Substitutions in a minibinder against an NlpC/P60 domain-containing protein

Target, an NlpC/P60 domain-containing protein from Hyphomicrobiales: MTFDEYVGLPWLDRGRDREGTDCWGLLAMVYAERFGIVLPSFRDDYQTAADGEAVAGLINGHRSEWTEVPAGEERPGDALLMSLAGMPRHIGVVVCKGLVLHIERGAGSLIEGYHSMRLRRRVLGFFRHEKMA

Starting binder, 92 residues: DREELRRRAARLGRSAYRAAKEAVKSGDPKEYGFVAKVLAQSKSPTFQLLARFFKRQAKRKTVTLTEESARRLIRAAVRGDAKELERLIREA

Predicted starting complex, target first:
Amino acid sequence: MTFDEYVGLPWLDRGRDREGTDCWGLLAMVYAERFGIVLPSFRDDYQTAADGEAVAGLINGHRSEWTEVPAGEERPGDALLMSLAGMPRHIGVVVCKGLVLHIERGAGSLIEGYHSMRLRRRVLGFFRHEKMA
Amino acid sequence: DREELRRRAARLGRSAYRAAKEAVKSGDPKEYGFVAKVLAQSKSPTFQLLARFFKRQAKRKTVTLTEESARRLIRAAVRGDAKELERLIREA
Repeated sequence: MTFDEYVGLPWLDRGRDREGTDCWGLLAMVYAERFGIVLPSFRDDYQTAADGEAVAGLINGHRSEWTEVPAGEERPGDALLMSLAGMPRHIGVVVCKGLVLHIERGAGSLIEGYHSMRLRRRVLGFFRHEKMA
Repeated sequence: DREELRRRAARLGRSAYRAAKEAVKSGDPKEYGFVAKVLAQSKSPTFQLLARFFKRQAKRKTVTLTEESARRLIRAAVRGDAKELERLIREA
């Protein structure tokens, strides 16, 4: 399974298509297209407010749909929760062990190593959707 | 369509180059393993060739690859230029 078609998409706050997406939107796009799983939009549920719980709260609010996966047991399609500016506000898709597909403000989407110096201290946890289990 | 494939190659190449820059900056050859994994997301023969090169680099004790040489390697792979890529690999 490859995810290269999702690389280079532009950032847009609350964006939900290939002309612009945010981190949750990218995850939702991959889930719908690759796994046939429709995730909640959450466009109206979170804003750009500086609350450190926004993305983590979305996963926690849907806890029955998501199960935390121990580090080292993650697989393609699992969600990777990461910190952004010290807050649990960022999410991506595991491509394979060691690689995440994600998007950040100011840059297009990319695939990079989550054990790398840039990301390893930002990793907070892996989560598997119930329809993936 | 051929133009879409070129655009996808270019975008993946930029991801690989970002990983390569981080690997060079770190001085840790194991970081090249991430570059190899990124490149391997493409079935392109030149991306596969370059992924093998970076996998070998990940096993060395020290790395002398520069950001500029990494850029040239990745650009050759993106262009599908196997002869230029092989030449650059020999020089690296």

The binder meets the target with two helices. Helix 1 runs past target D4, E5, V7 and G8, the strand residues L110 to E112, and R118. Helix 2 covers target L99, I111 and G113 and the loop residues K97, H115 and S116. All structures and binding outcomes here come from computation, and none is measured. Each candidate is made from the current lead, initially the starting binder, and compared with it.

1. How does F34Y alter the interaction between binder and target? Result: The predicted interaction is greatly enhanced. On helix 2, F34 rests against target G113, H115 and S116. Tyrosine keeps the ring against the last two and adds a hydrogen bond to the H115 backbone. Binder E31 also gains contact with target M117 and a salt bridge to target R120, so the benefit may extend beyond the new hydroxyl. F34Y is carried forward.

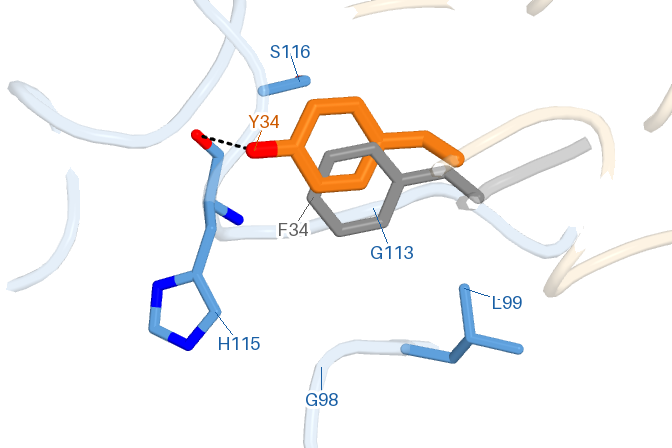
F34Y beside target G113, H115 and S116, with the old side chain gray, the new one orange and target residues blue. These views use one predicted model apiece and draw its polar contacts as dashes; only those that persist from model to model count as bonds in the text.

2. What change in affinity follows from R11K? Result: Predicted affinity falls. R11, on helix 1, touches target V7 and hydrogen-bonds to the backbone of target D4. Lysine lies against target V7 and G8 but makes no such bond, which may explain the loss despite an unchanged charge. The lead keeps R11.

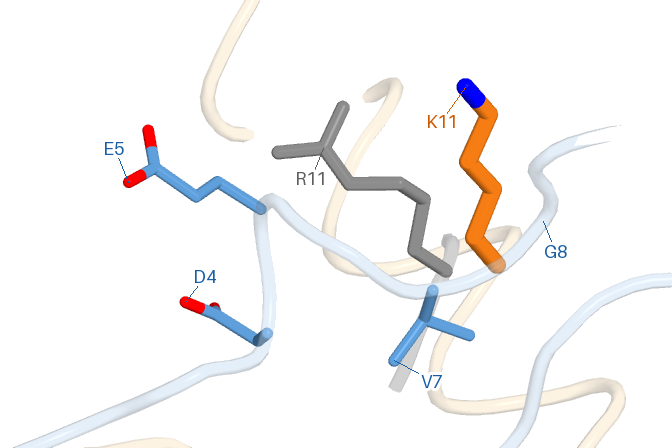
R11K with target D4, E5, V7 and G8.

3. Is E31D a worry, a help or neither for binding? Result: A worry, as binding is predicted to worsen sharply. From helix 2, E31 touches target S116 and M117, hydrogen-bonds to the M117 backbone and pairs with target R120. Aspartate holds no lasting contact, and binder Y34 loses its hydrogen bond too. The acid, one carbon shorter, probably cannot reach. E31 stays.

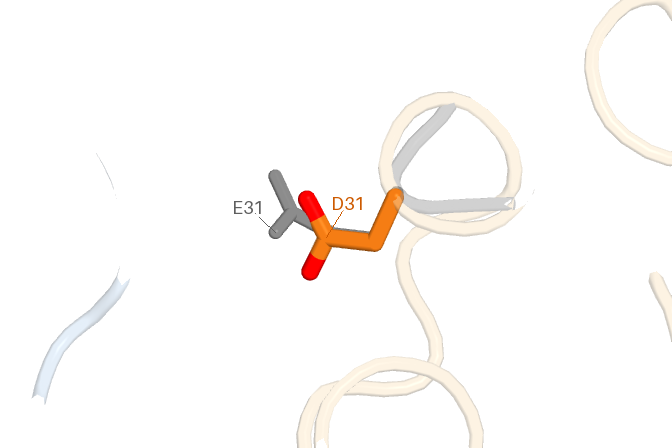
E31D, with the old binder laid onto the new pose and no target residue near enough to draw.

4. Is binding preserved, improved or reduced after E22L? Result: Reduced, in the prediction. Both side chains lean from helix 1 against target R118, while binder V38 loses touch with target I111 in the candidate. Removing an acid beside an arginine may cost some attraction, although no salt bridge is seen there. The lead is unchanged.

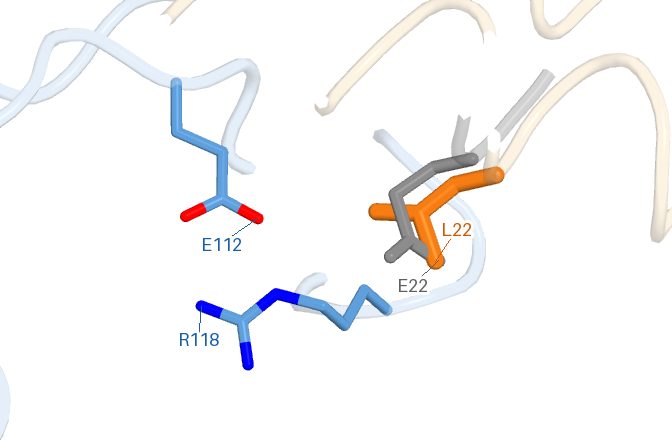
E22L with target E112 and R118.

5. Which binds more strongly, L12K or the current lead? Result: The lead, by a wide predicted margin. L12, on helix 1, only grazes target D4 and I111, yet with lysine the binder cannot be placed reliably. Such light contacts do not explain the result, though a charge may be poorly tolerated where leucine sits. L12 stays.

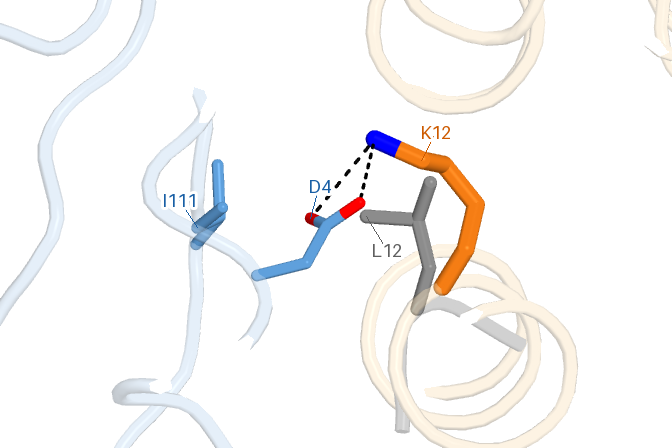
L12K with target D4 and I111.

6. What happens to binding in S15T+S26I+D28L? Result: It is predicted to drop steeply, and the binder's position becomes uncertain. In the lead, S15 on helix 1 hydrogen-bonds to the backbone of target I111, while S26 and the loop residue D28 just brush target M117. Threonine's extra methyl could crowd the target strand, but the substitutions cannot be judged separately. None is kept.

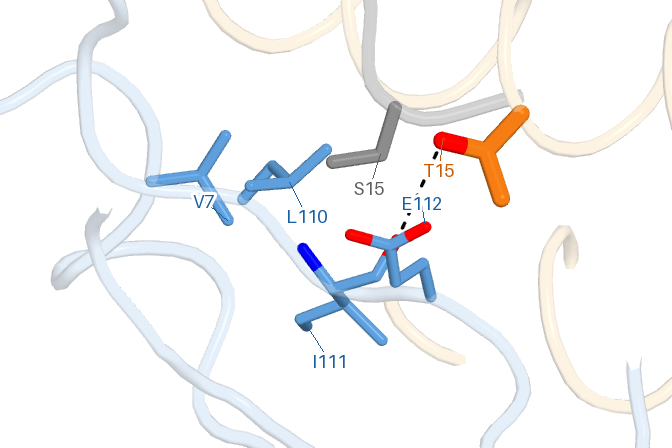
S15T with target V7, L110, I111 and E112.

7. How does R8K+Y34Q alter the interaction? Result: The predicted interaction is greatly diminished, with no dependable placement. R8, on helix 1, hydrogen-bonds to target T2 and forms a salt bridge with target D4, and Y34 covers target H115 and S116. Lysine offers fewer hydrogen-bond donors and glutamine has no ring, so either could contribute. The lead stands.

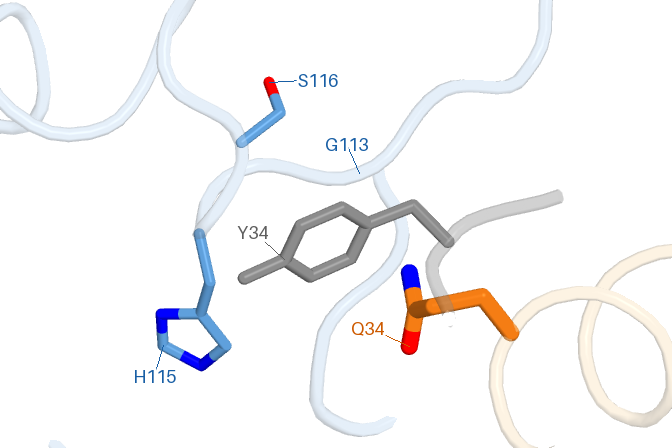
Y34Q with target G113, H115 and S116.

8. What change in affinity follows from S15R+E22D+S26L? Result: Predicted affinity falls a long way, and the modelled complex is unreliable. Arginine may be too large for the place where S15 bonds to the target I111 backbone. However, the candidate also shortens the acid beside target R118 and enlarges the residue near target M117, so the cause remains open. All three are dropped.

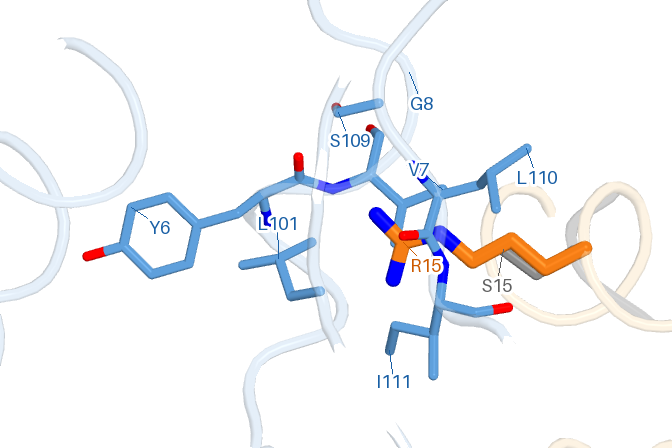
S15R, with the candidate laid onto the earlier design's pose, near target V7, L110 and I111.

9. Is D28F+V38A+Q41N a worry, a help or neither? Result: A worry, since predicted binding is far worse and no convincing pose emerges. On helix 2, V38 sits against target I111 and Q41 against target L99. Shortening both plausibly uncovers this hydrophobic patch, though the new loop phenylalanine could also be responsible. The lead is retained.

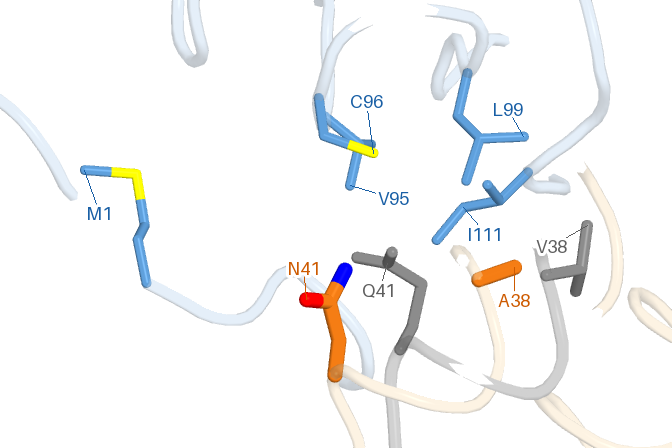
Q41N and V38A with target V95, C96, L99 and I111.

10. Is binding preserved, improved or reduced after A19S+E22L+V38I? Result: Improved, according to the prediction. V38 touches target I111, and the larger isoleucine reaches target L99 as well. On helix 1, S19 grazes target E112 where alanine has no stable contact, L22 stays against target R118, and R18 gains a salt bridge to target E112. E22L is unfavorable alone, so the gain probably comes from the other substitutions or from the combination. All three enter the lead.

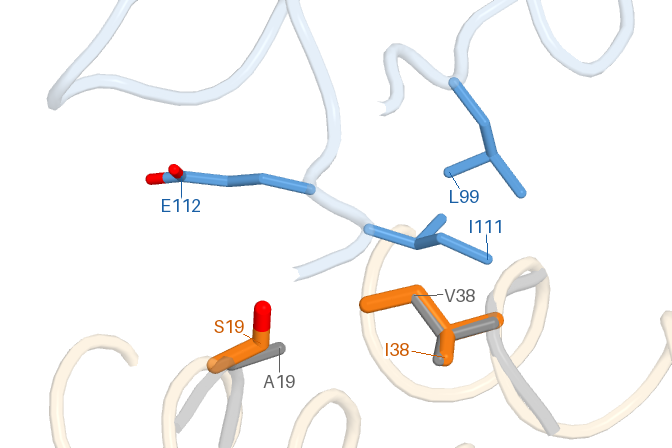
V38I and A19S with target L99, I111 and E112.

11. Which binds more strongly, S15L+R18E+K37L or the current lead? Result: The lead is predicted to be far stronger, and the candidate has no trustworthy pose. Leucine cannot make the side-chain hydrogen bond from S15 to target I111. R18E puts an acid where arginine pairs with the acidic target E112, and K37L replaces a helix 2 lysine lying against target L99. Their separate costs are unknown, and none is adopted.

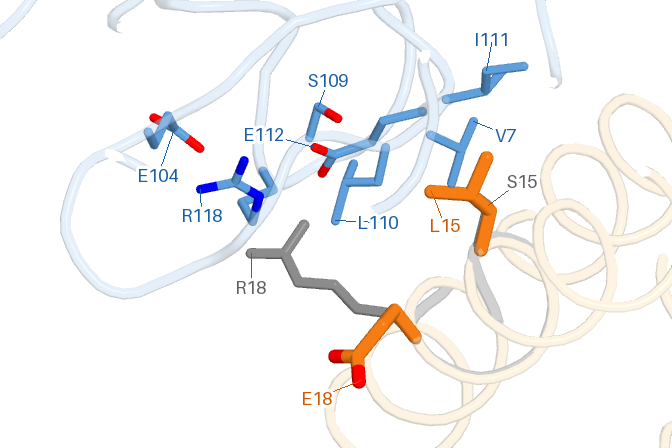
S15L and R18E, with the candidate laid onto the earlier design's pose, near target L110, I111, E112 and R118.

12. What happens to binding in R11N+Y34F? Result: It is predicted to go up. In this lead, R11 only rests against target E5 and V7, whereas asparagine hydrogen-bonds to the V7 backbone and touches V7 and G8. Phenylalanine gives up the bond to target H115 but still covers target G113, H115 and S116. Binder R8 moves its salt bridge from target D4 to E5. The new backbone bond may help, but neither substitution is isolated. Both are carried forward, showing that the tyrosine hydroxyl is dispensable in this setting.

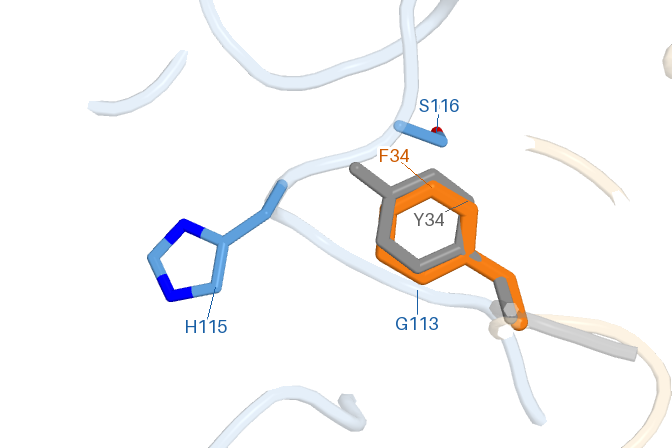
Y34F with target G113, H115 and S116.

13. How does K21R+F34D+I38V alter the interaction? Result: The predicted interaction is diminished. Position 21 on helix 1 makes no lasting contact either way, and V38 still meets target I111, along with L99. D34 only skims the target surface that the ring covers, and binder E31 loses its bond to the target M117 backbone. Loss of the ring is a plausible cause, though not tested alone. The lead stays.

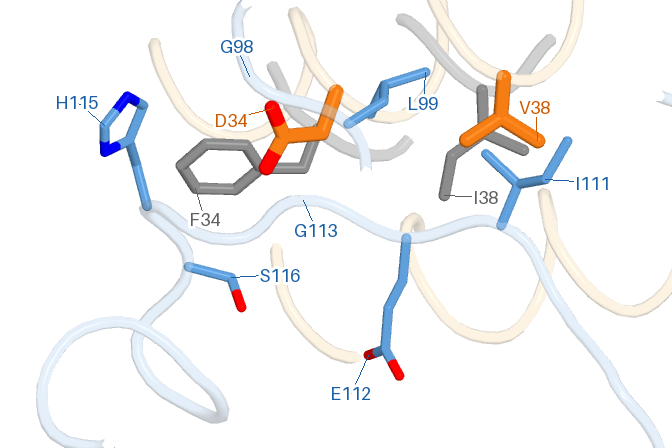
F34D and I38V with target L99, I111, G113, H115 and S116.

14. What change in affinity follows from K37Q? Result: Predicted affinity holds about steady. Like lysine, glutamine lies against target L99 and hydrogen-bonds to the backbone of target K97. This suggests that a long side chain with a donor suffices, charged or not. The lead keeps K37.

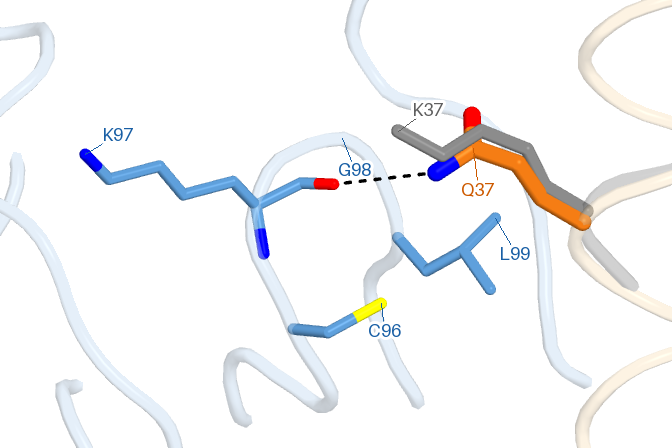
K37Q with target K97, G98 and L99.

15. Is R18H a worry, a help or neither? Result: Neither, as predicted binding is about the same. R18 touches target L110 and pairs with target E112, but also brings positive charge close to target R118. Histidine keeps the L110 contact and sheds both the attraction and the repulsion, which may roughly cancel. R18 remains.

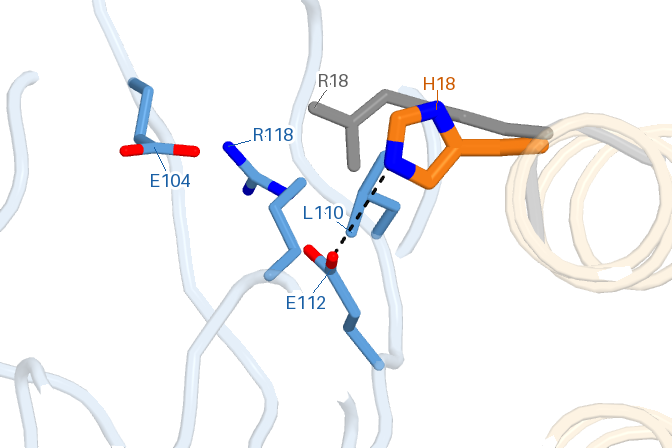
R18H with target L110, E112 and R118.

16. Is binding preserved, improved or reduced after R18K+I38S? Result: Greatly reduced, in the prediction. K18 still touches target L110 and sits near the like charge of target R118, but lacks the compensating salt bridge. Small, polar S38 hardly reaches target L99 and I111. Both changes could hurt, and neither is kept.

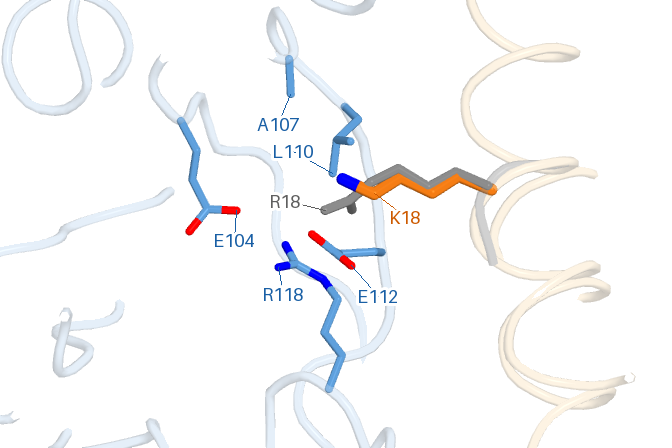
R18K with target L110, E112 and R118.

17. Which binds more strongly, A9F+S19L+I38V or the current lead? Result: The lead is predicted to bind more strongly. Position 9 on helix 1 makes no stable contact before or after. L19 meets target L99, where serine only grazes target E112, and V38 touches target L99 and I111. The binder shifts, and its E31 loses hold of target S116 and M117. Added bulk may drive the shift, but no single substitution can be blamed. The lead is unchanged.

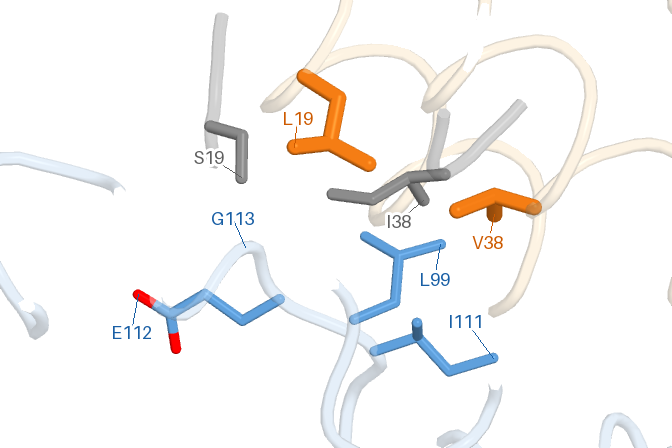
I38V and S19L with target L99, I111, E112 and G113.

The best design overall is candidate 12, which differs from the start by R11N+A19S+E22L+V38I, with position 34 back to phenylalanine. Its predicted binding is far better than the start's, and its interface is modelled with confidence.

Final binder: DREELRRRAANLGRSAYRSAKLAVKSGDPKEYGFVAKILAQSKSPTFQLLARFFKRQAKRKTVTLTEESARRLIRAAVRGDAKELERLIREA

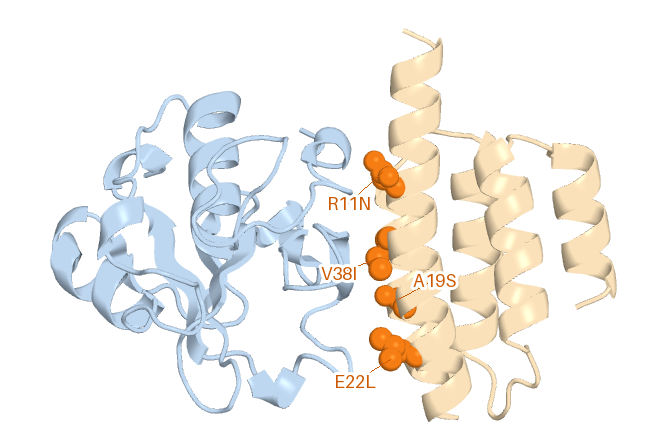
The whole final complex, with the target pale blue, the binder pale orange and side chains that differ from the start as orange spheres.

Against this target, the predictions favor side chains that reach its backbone. Binder E31 bonds to target M117 and needs glutamate's length. N11 bonds to target V7, S15 to target I111, and K37, or equally glutamine, to target K97. They also favor an aromatic ring at binder position 34 over target G113, H115 and S116, and a branched hydrophobic residue at 38 against target I111, with Q41 alongside covering target V95 and L99. Binder R8 pairs with target D4 or E5, while position 18 accepts arginine or histidine against target L110.

The clearest things to avoid, each predicted to hurt alone, are lysine at binder position 11 or 12, aspartate at 31, and E22L without its accompanying substitutions. The predictions also disfavor larger residues at 15, nonaromatic residues at 34, alanine or serine at 38, and lysine or glutamate at 18, though that evidence comes only from combined substitutions.